# Side chains at the interface of a minibinder and ribosomal protein bS6

The target was small ribosomal subunit protein bS6 from Candidatus Karelsulcia muelleri.

Target sequence: MKYETVLIITPVLSSEKIKLTTLEYINYLIINKANLMFEEHWGVKKLAYPIKKKKYGFYHIFYYSANPKLIYNLDFKLNRDEKIIRFLTVKIGNEAFSYYKSSKKDVF

Starting binder sequence: SLSKELKEVLLEILNGIKETDPKDVEEVSAWIRALIIVSGYIEDKKIRKEFVDKFRELRRQFLKEPGKSLDKTVDELIKIAEKIQ

Predicted complex (target, then binder):
């Protein structure tokens, strides 16, 4: 099944620590046999309302296919990660996934 | 460190390609897609250029002859990834 996960990472981390955080979740997906399709780096954005007293966050989005059991384990891991101020995982259909893919530029 | 974690992730992907039956074209394609995404984390410009140039050779081989082994080019990519400090 195909999924979109939006991560909002705390802005009080160094640039290196932000990159380590995103890489941690990329690796988690890979080790657990998810198929990482592409990612989006939205960067720092002002939140519509403060979350955990933060007015800003680093937005990172993953598009992937995975076993639904992995989503449960990923949600558990994200909930316990203090670097993640919010996350949202949405199951996406093949039509919605094709739309997202067609709007993304190829990086190579 | 970012460099240590990056190297480990790149090697996991590269070994994944070698462990995948080349005839499983969809799975090999998935590994190749993951590889270029993670390569964007390489901070050393010289190493990144060397890696991306070799990756383009890998992708060209895969597209031209799907189902053929990529092990030789994957081994070259492993050697480049090992240079990450």
């Amino acid at each position: 099944m195909k999924y979109e996960t939006v991560l909002i990472i705390t802005p009080v981390l160094s640039s290196e620590k932000i990159k380590l955080t995103t890489l941690e979740y990329i690796n988690y997906l890979i080790i657990n046999k998810a198929n990482l399709m592409f990612e989006e780096h939205w960067g720092v954005k002002k939140l519509a309302y403060p979350i955990k007293k933060k007015k800003y966050g680093f937005y990172h989005i993953f598009y992937y296919s995975a076993n639904p059991k992995l989503i449960y384990n990923l949600d558990f891991k994200l909930n316990r990660d203090e670097k993640i101020i919010r996350f949202l995982t949405v199951k996406i259909g093949n039509e919605a996934f094709s739309y997202y893919k067609s709007s993304k530029k190829d990086v190579f | 460190s970012l460099s240590k974690e990056l190297k480990e992730v790149l090697l996991e992907i590269l070994n994944g390609i070698k462990e995948t039956d080349p005839k499983d074209v969809e799975e090999v394609s998935a590994w190749i897609r993951a590889l270029i995404i993670v390569s964007g984390y390489i901070e050393d410009k010289k190493i990144r250029k060397e890696f991306v140039d070799k990756f383009r050779e890998l992708r060209r081989q895969f597209l031209k002859e799907p189902g053929k082994s990529l092990d030789k080019t994957v081994d070259e990519l492993i050697k480049i990834a090992e240079k990450i400090q």

Every structure and binding outcome here came from a prediction, and none was measured.

## The target's helix and C-terminal tail

Trial 1 changed E to L at position 5 and S to A at position 29, and the predicted call was far better than the start. In the binder's helix 1, E5 had rested against target L20 alone, whereas L5 reached target L20, L23 and E24. In helix 2, S29 had lacked a steady partner, while A29 met F108 in the target's tail. Nonpolar side chains probably suited these greasy surfaces, though neither mutation could be credited separately. Both entered the parent sequence, the best design so far.

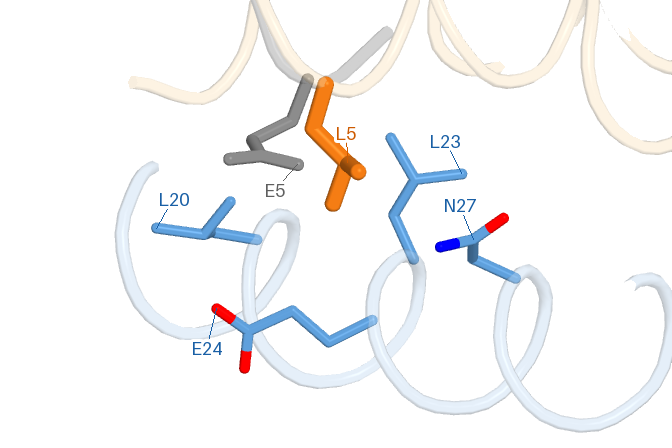
E to L at position 5 beside target L20, L23, E24 and N27, with the old side chain gray, the new one orange and target residues blue. Only one of the repeated predictions is pictured each time, with dashes for its possible hydrogen bonds; only those that persist from model to model count as bonds in the text.

As a result of L to M at position 6 in trial 2, predicted affinity decreased, and leucine stayed. L6 had nestled against target L23, which methionine only grazed, and binder E43 lost its salt bridge to target K19. The longer, more flexible side chain may have unsettled its surroundings.

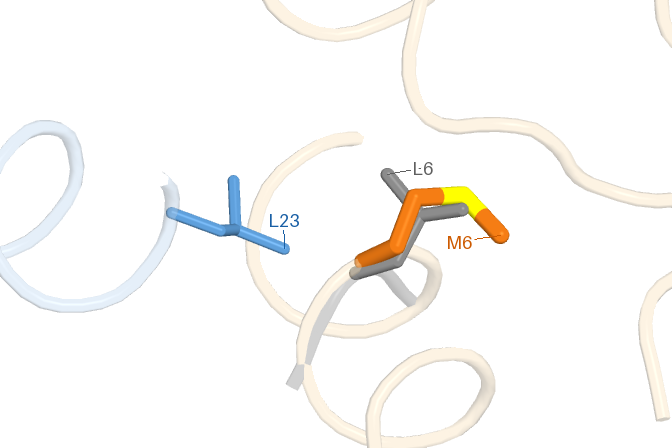
L to M at position 6 beside target L23.

In trial 3, the computed binding outcome for F to W at position 55, against the parent sequence, was a gain. Neither residue at this helix 3 position touched the target steadily, so the contacts did not explain it. W55 was carried forward.

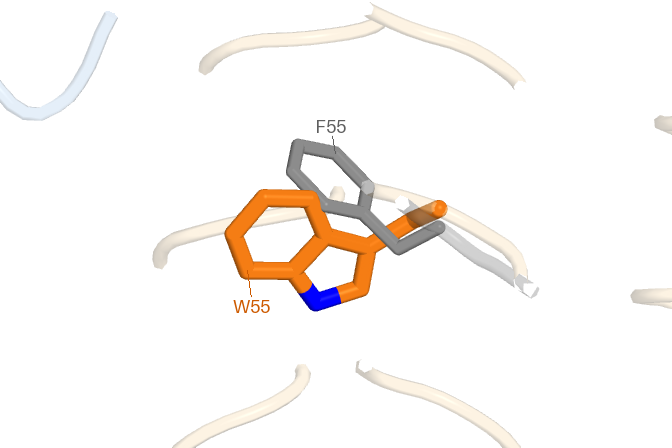
F to W at position 55, with no target residue close enough to draw.

## The target's strands and neighboring helix

With S to L at position 1 and I to M at position 37 in trial 4, the modelled association seemed to deteriorate, and neither was kept. Binder residue 1 only skimmed the target either way. In helix 2, I37 had lain against target L36, M37, E39 and V107; methionine exchanged target M37 and V107 for I26 and F38. Binder R33 and I36 also let go of target V107. The stiffer, branched isoleucine may have held strands and tail together better, but the paired mutations left the cause uncertain.

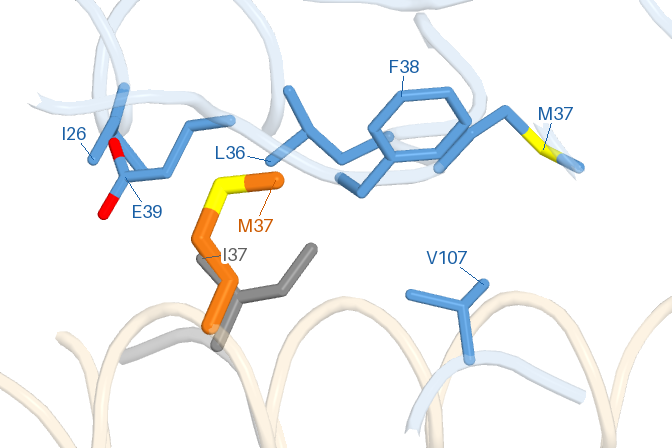
I to M at position 37 among target I26, L36, M37, F38, E39 and V107.

Trial 5 changed L to T at position 6, and the predicted call was no real difference, so the parent sequence stood. Threonine hardly reached target L23, and binder R33 traded its salt bridge with target D106 for a hydrogen bond to target N35. Since methionine had also loosened the L23 contact, that loss alone probably did not account for trial 2.

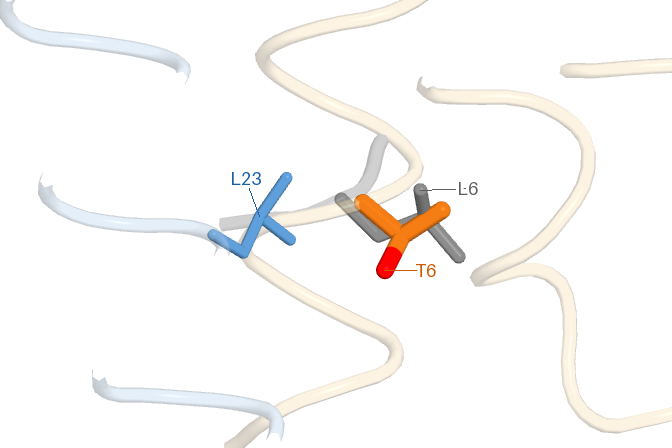
L to T at position 6 beside target L23.

As a result of L to Q at position 2 in trial 6, expected affinity fell sharply, and the mutation was dropped. Near the start of helix 1, L2 had leaned on target E16 and K19; glutamine merely brushed those residues and target L20 and L23. Charged side chains have hydrocarbon stems, which leucine plausibly covered better than a polar amide could.

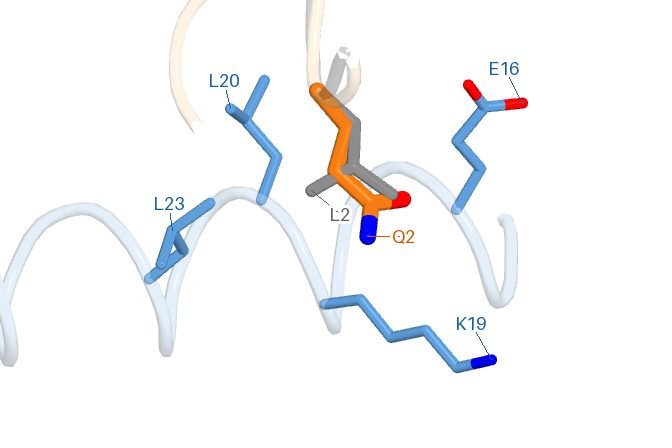
L to Q at position 2 near target E16, K19, L20 and L23.

In trial 7, the predicted binding outcome for R to W at position 33 was a large loss against the parent sequence. From helix 2, R33 had lain along target M37, V107 and F108 while pairing with target D106. Tryptophan kept that packing and hydrogen-bonded to the backbone of target M37, but could not form the salt bridge. Binder A29, I36 and F62 also lost contacts with the tail, suggesting damage beyond the missing charge. Arginine stayed.

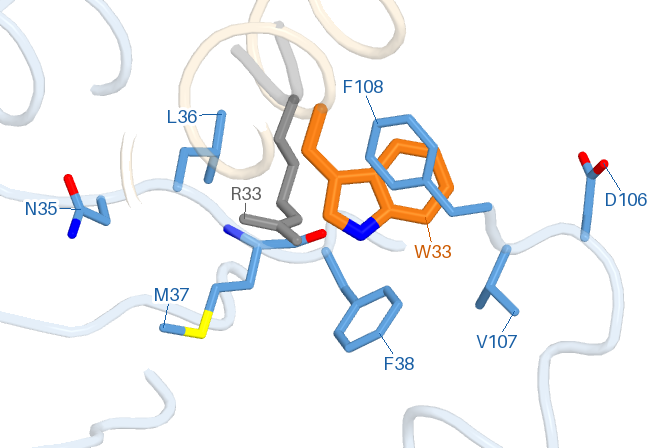
R to W at position 33 near target N35, M37, D106, V107 and F108.

With E to R at position 12 in trial 8, the modelled association seemed to improve. E12, in helix 1, had scarcely reached target N27 and I31. Arginine hydrogen-bonded to the first and packed against the second, and binder V9 gained contact with target L23. A long stem ending in hydrogen-bond donors likely suited this mixed polar and nonpolar patch. R12 joined the parent sequence.

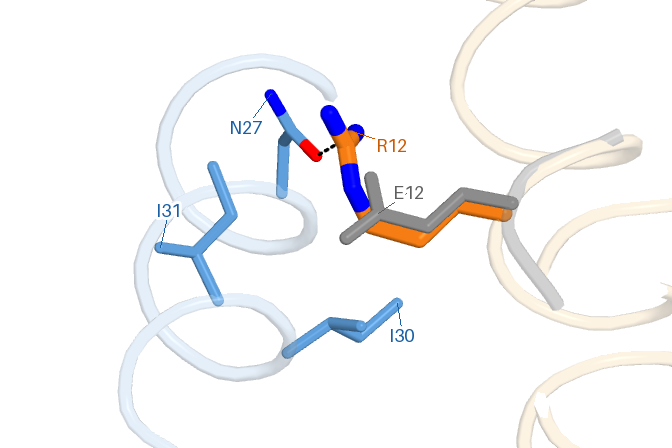
E to R at position 12 beside target N27, I30 and I31.

Trial 9 combined I to M at position 36 with I to Y at position 37, and the predicted call was far worse. Binder residue 36 shifted from target V107 to D106, while tyrosine kept the partners of I37 and added target M37. Binder R33 lost its hold on target D106 and V107. The larger pair may have crowded the junction of strands and tail, though neither could be blamed alone. Both isoleucines stayed.

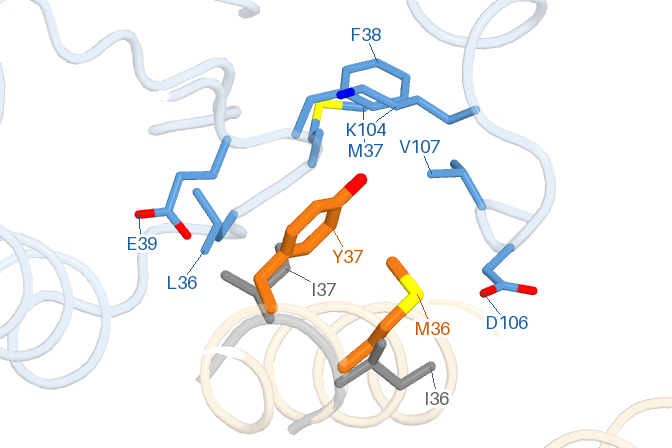
I to M at position 36 and I to Y at position 37 near target L36, M37, F38, E39, D106 and V107.

## The patches around target K19 and F108

As a result of L to K at position 2 in trial 10, computed affinity decreased, and lysine was not kept. It still lay against target K19 but lost leucine's contact with target E16, forming no salt bridge there. Its stem may have partly replaced leucine, at the price of a positive charge beside target K19.

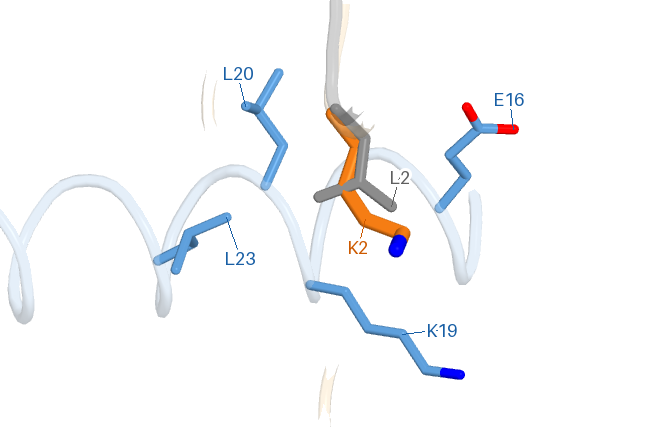
L to K at position 2 near target E16, K19, L20 and L23.

In trial 11, the predicted binding outcome for A to Q at position 29 was a wash, and the parent sequence retained alanine. Both residues sat against target F108. Binder L63 gained that partner too and binder Y41 settled against target E39, while binder I37 lost target V107. Position 29 apparently had room for a longer, polar side chain.

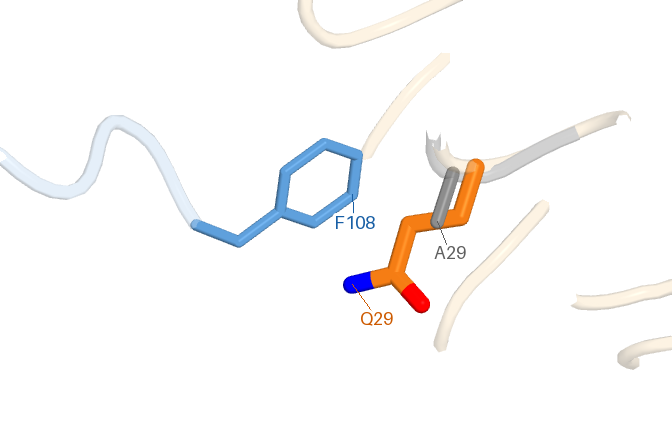
A to Q at position 29 beside target F108.

With L to W at position 2 in trial 12, the modelled association seemed to deteriorate greatly, so leucine stayed. Tryptophan left target E16 and spread over target K19, L20 and L23. Meanwhile binder Y41 lost its packing against target K19 and L23 and its hydrogen bond to target T22. The bulky ring probably made its contacts at that tyrosine's expense.

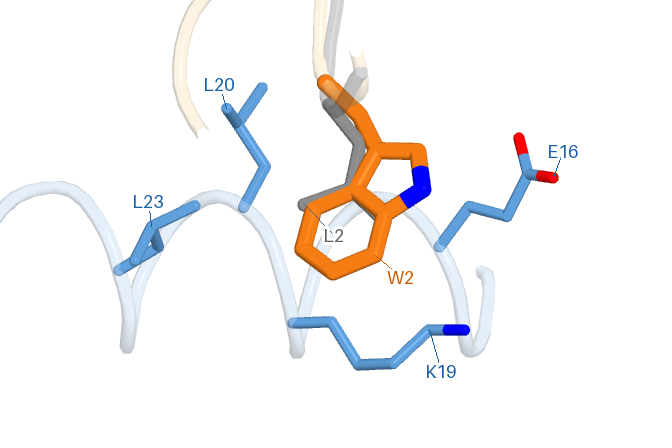
L to W at position 2 near target E16, K19, L20 and L23.

Trial 13 paired L to V at position 2 with R to M at position 59, and the computed call was far worse. Valine touched target E16 and L20 but no longer K19. In helix 3, methionine preserved arginine's contact with target F108, yet binder A29 and F62 lost theirs, and binder R33 lost its salt bridge. Either the shorter valine or a disturbed tail could have been responsible, and neither mutation was kept.

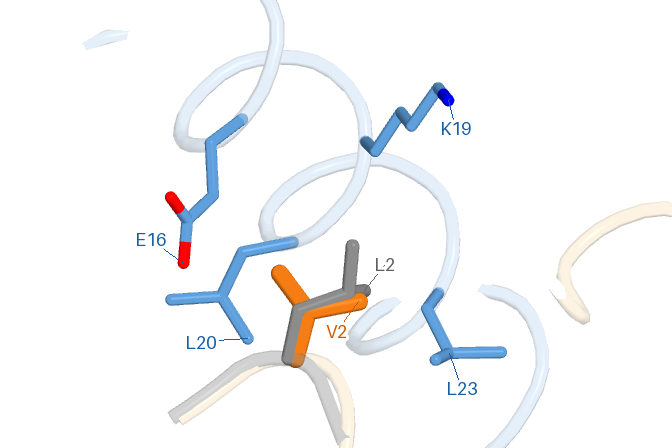
L to V at position 2 near target E16, K19, L20 and L23.

## Binder helices 2 and 3

As a result of V to R at position 38 and F to W at position 62 in trial 14, predicted affinity dropped steeply, and both were discarded. V38 had lightly touched target L23 and I26, and F62 had rested on target F108. The variant could not be placed reliably on the target, so its contacts were unknown. A long, charged residue in a nonpolar spot was one possible cause, and the larger ring at position 62 another.

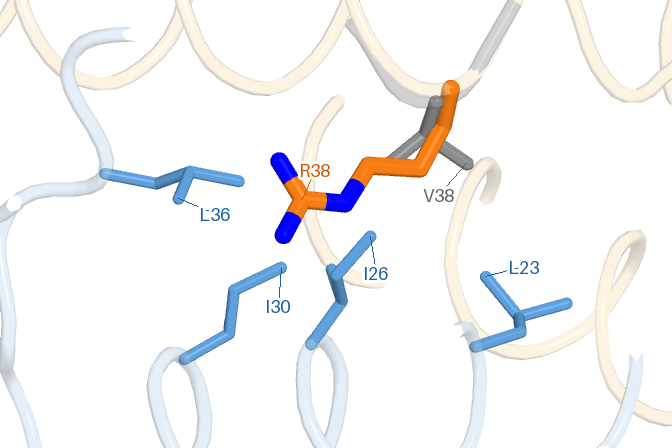
V to R at position 38, with the variant laid onto the parent sequence's pose, near target L23, I26, I30 and L36.

In trial 15, the expected binding outcome for R to F at position 33 was a heavy loss, leaving the parent sequence unchanged. Phenylalanine only grazed target L36 and M37, giving up arginine's contacts with target D106, V107 and F108. Binder A29 also parted from target F108. Like tryptophan, this rigid ring seemed unable to support the tail as a flexible, charged side chain had.

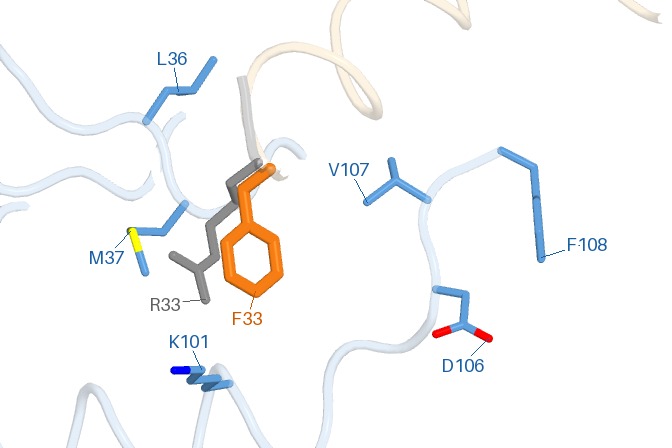
R to F at position 33 near target L36, M37, D106, V107 and F108.

With V to G at position 52 in trial 16, the modelled association seemed to hold. Neither residue at this helix 3 position had a steady target partner, which probably explained the tolerance, although glycine generally destabilizes helices. Valine stayed.

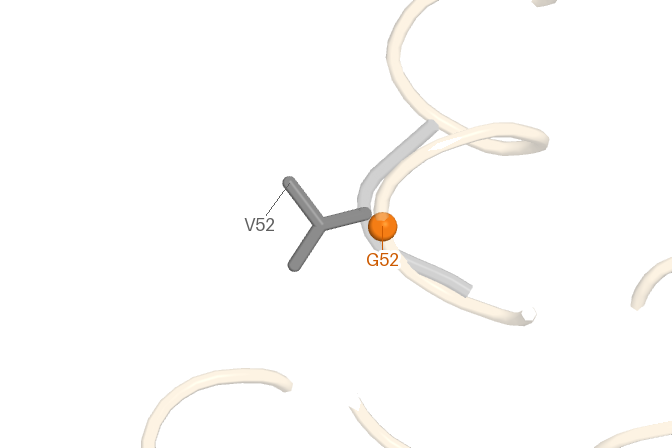
V to G at position 52, with no target residue close enough to draw.

## The whole interface

The best design came from trial 8 and was predicted to bind far better than the start. It carried E to L at position 5, E to R at position 12, S to A at position 29 and F to W at position 55.

Final binder sequence: SLSKLLKEVLLRILNGIKETDPKDVEEVAAWIRALIIVSGYIEDKKIRKEFVDKWRELRRQFLKEPGKSLDKTVDELIKIAEKIQ

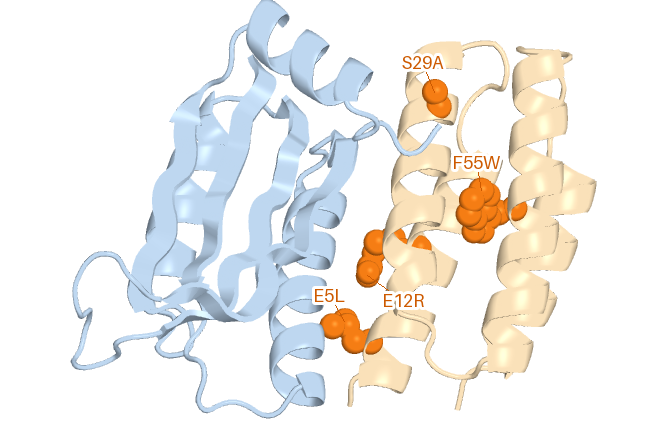
The final complex, with the target pale blue, the binder pale orange and side chains that differ from the start as orange spheres.

Along the target's helix, the predictions favored leucine at binder positions 2 and 5, the latter tested only together with A29, and arginine at 12 to reach target N27 and I31. Binder Y41 appeared to need room beside target K19 and T22. Across the strands and tail, they favored arginine at binder position 33 and, on evidence from paired mutations, isoleucine at 36 and 37. Binder position 29 accepted alanine or glutamine, position 6 accepted leucine or threonine, and tryptophan was preferred at 55 without any steady target contact.

The predictions disfavored polar, charged or oversized replacements for binder L2, methionine at 6 and aromatic rings at 33. Overall, they favored side chains that fitted their own patch while leaving their neighbors in contact with the target's helix and tail.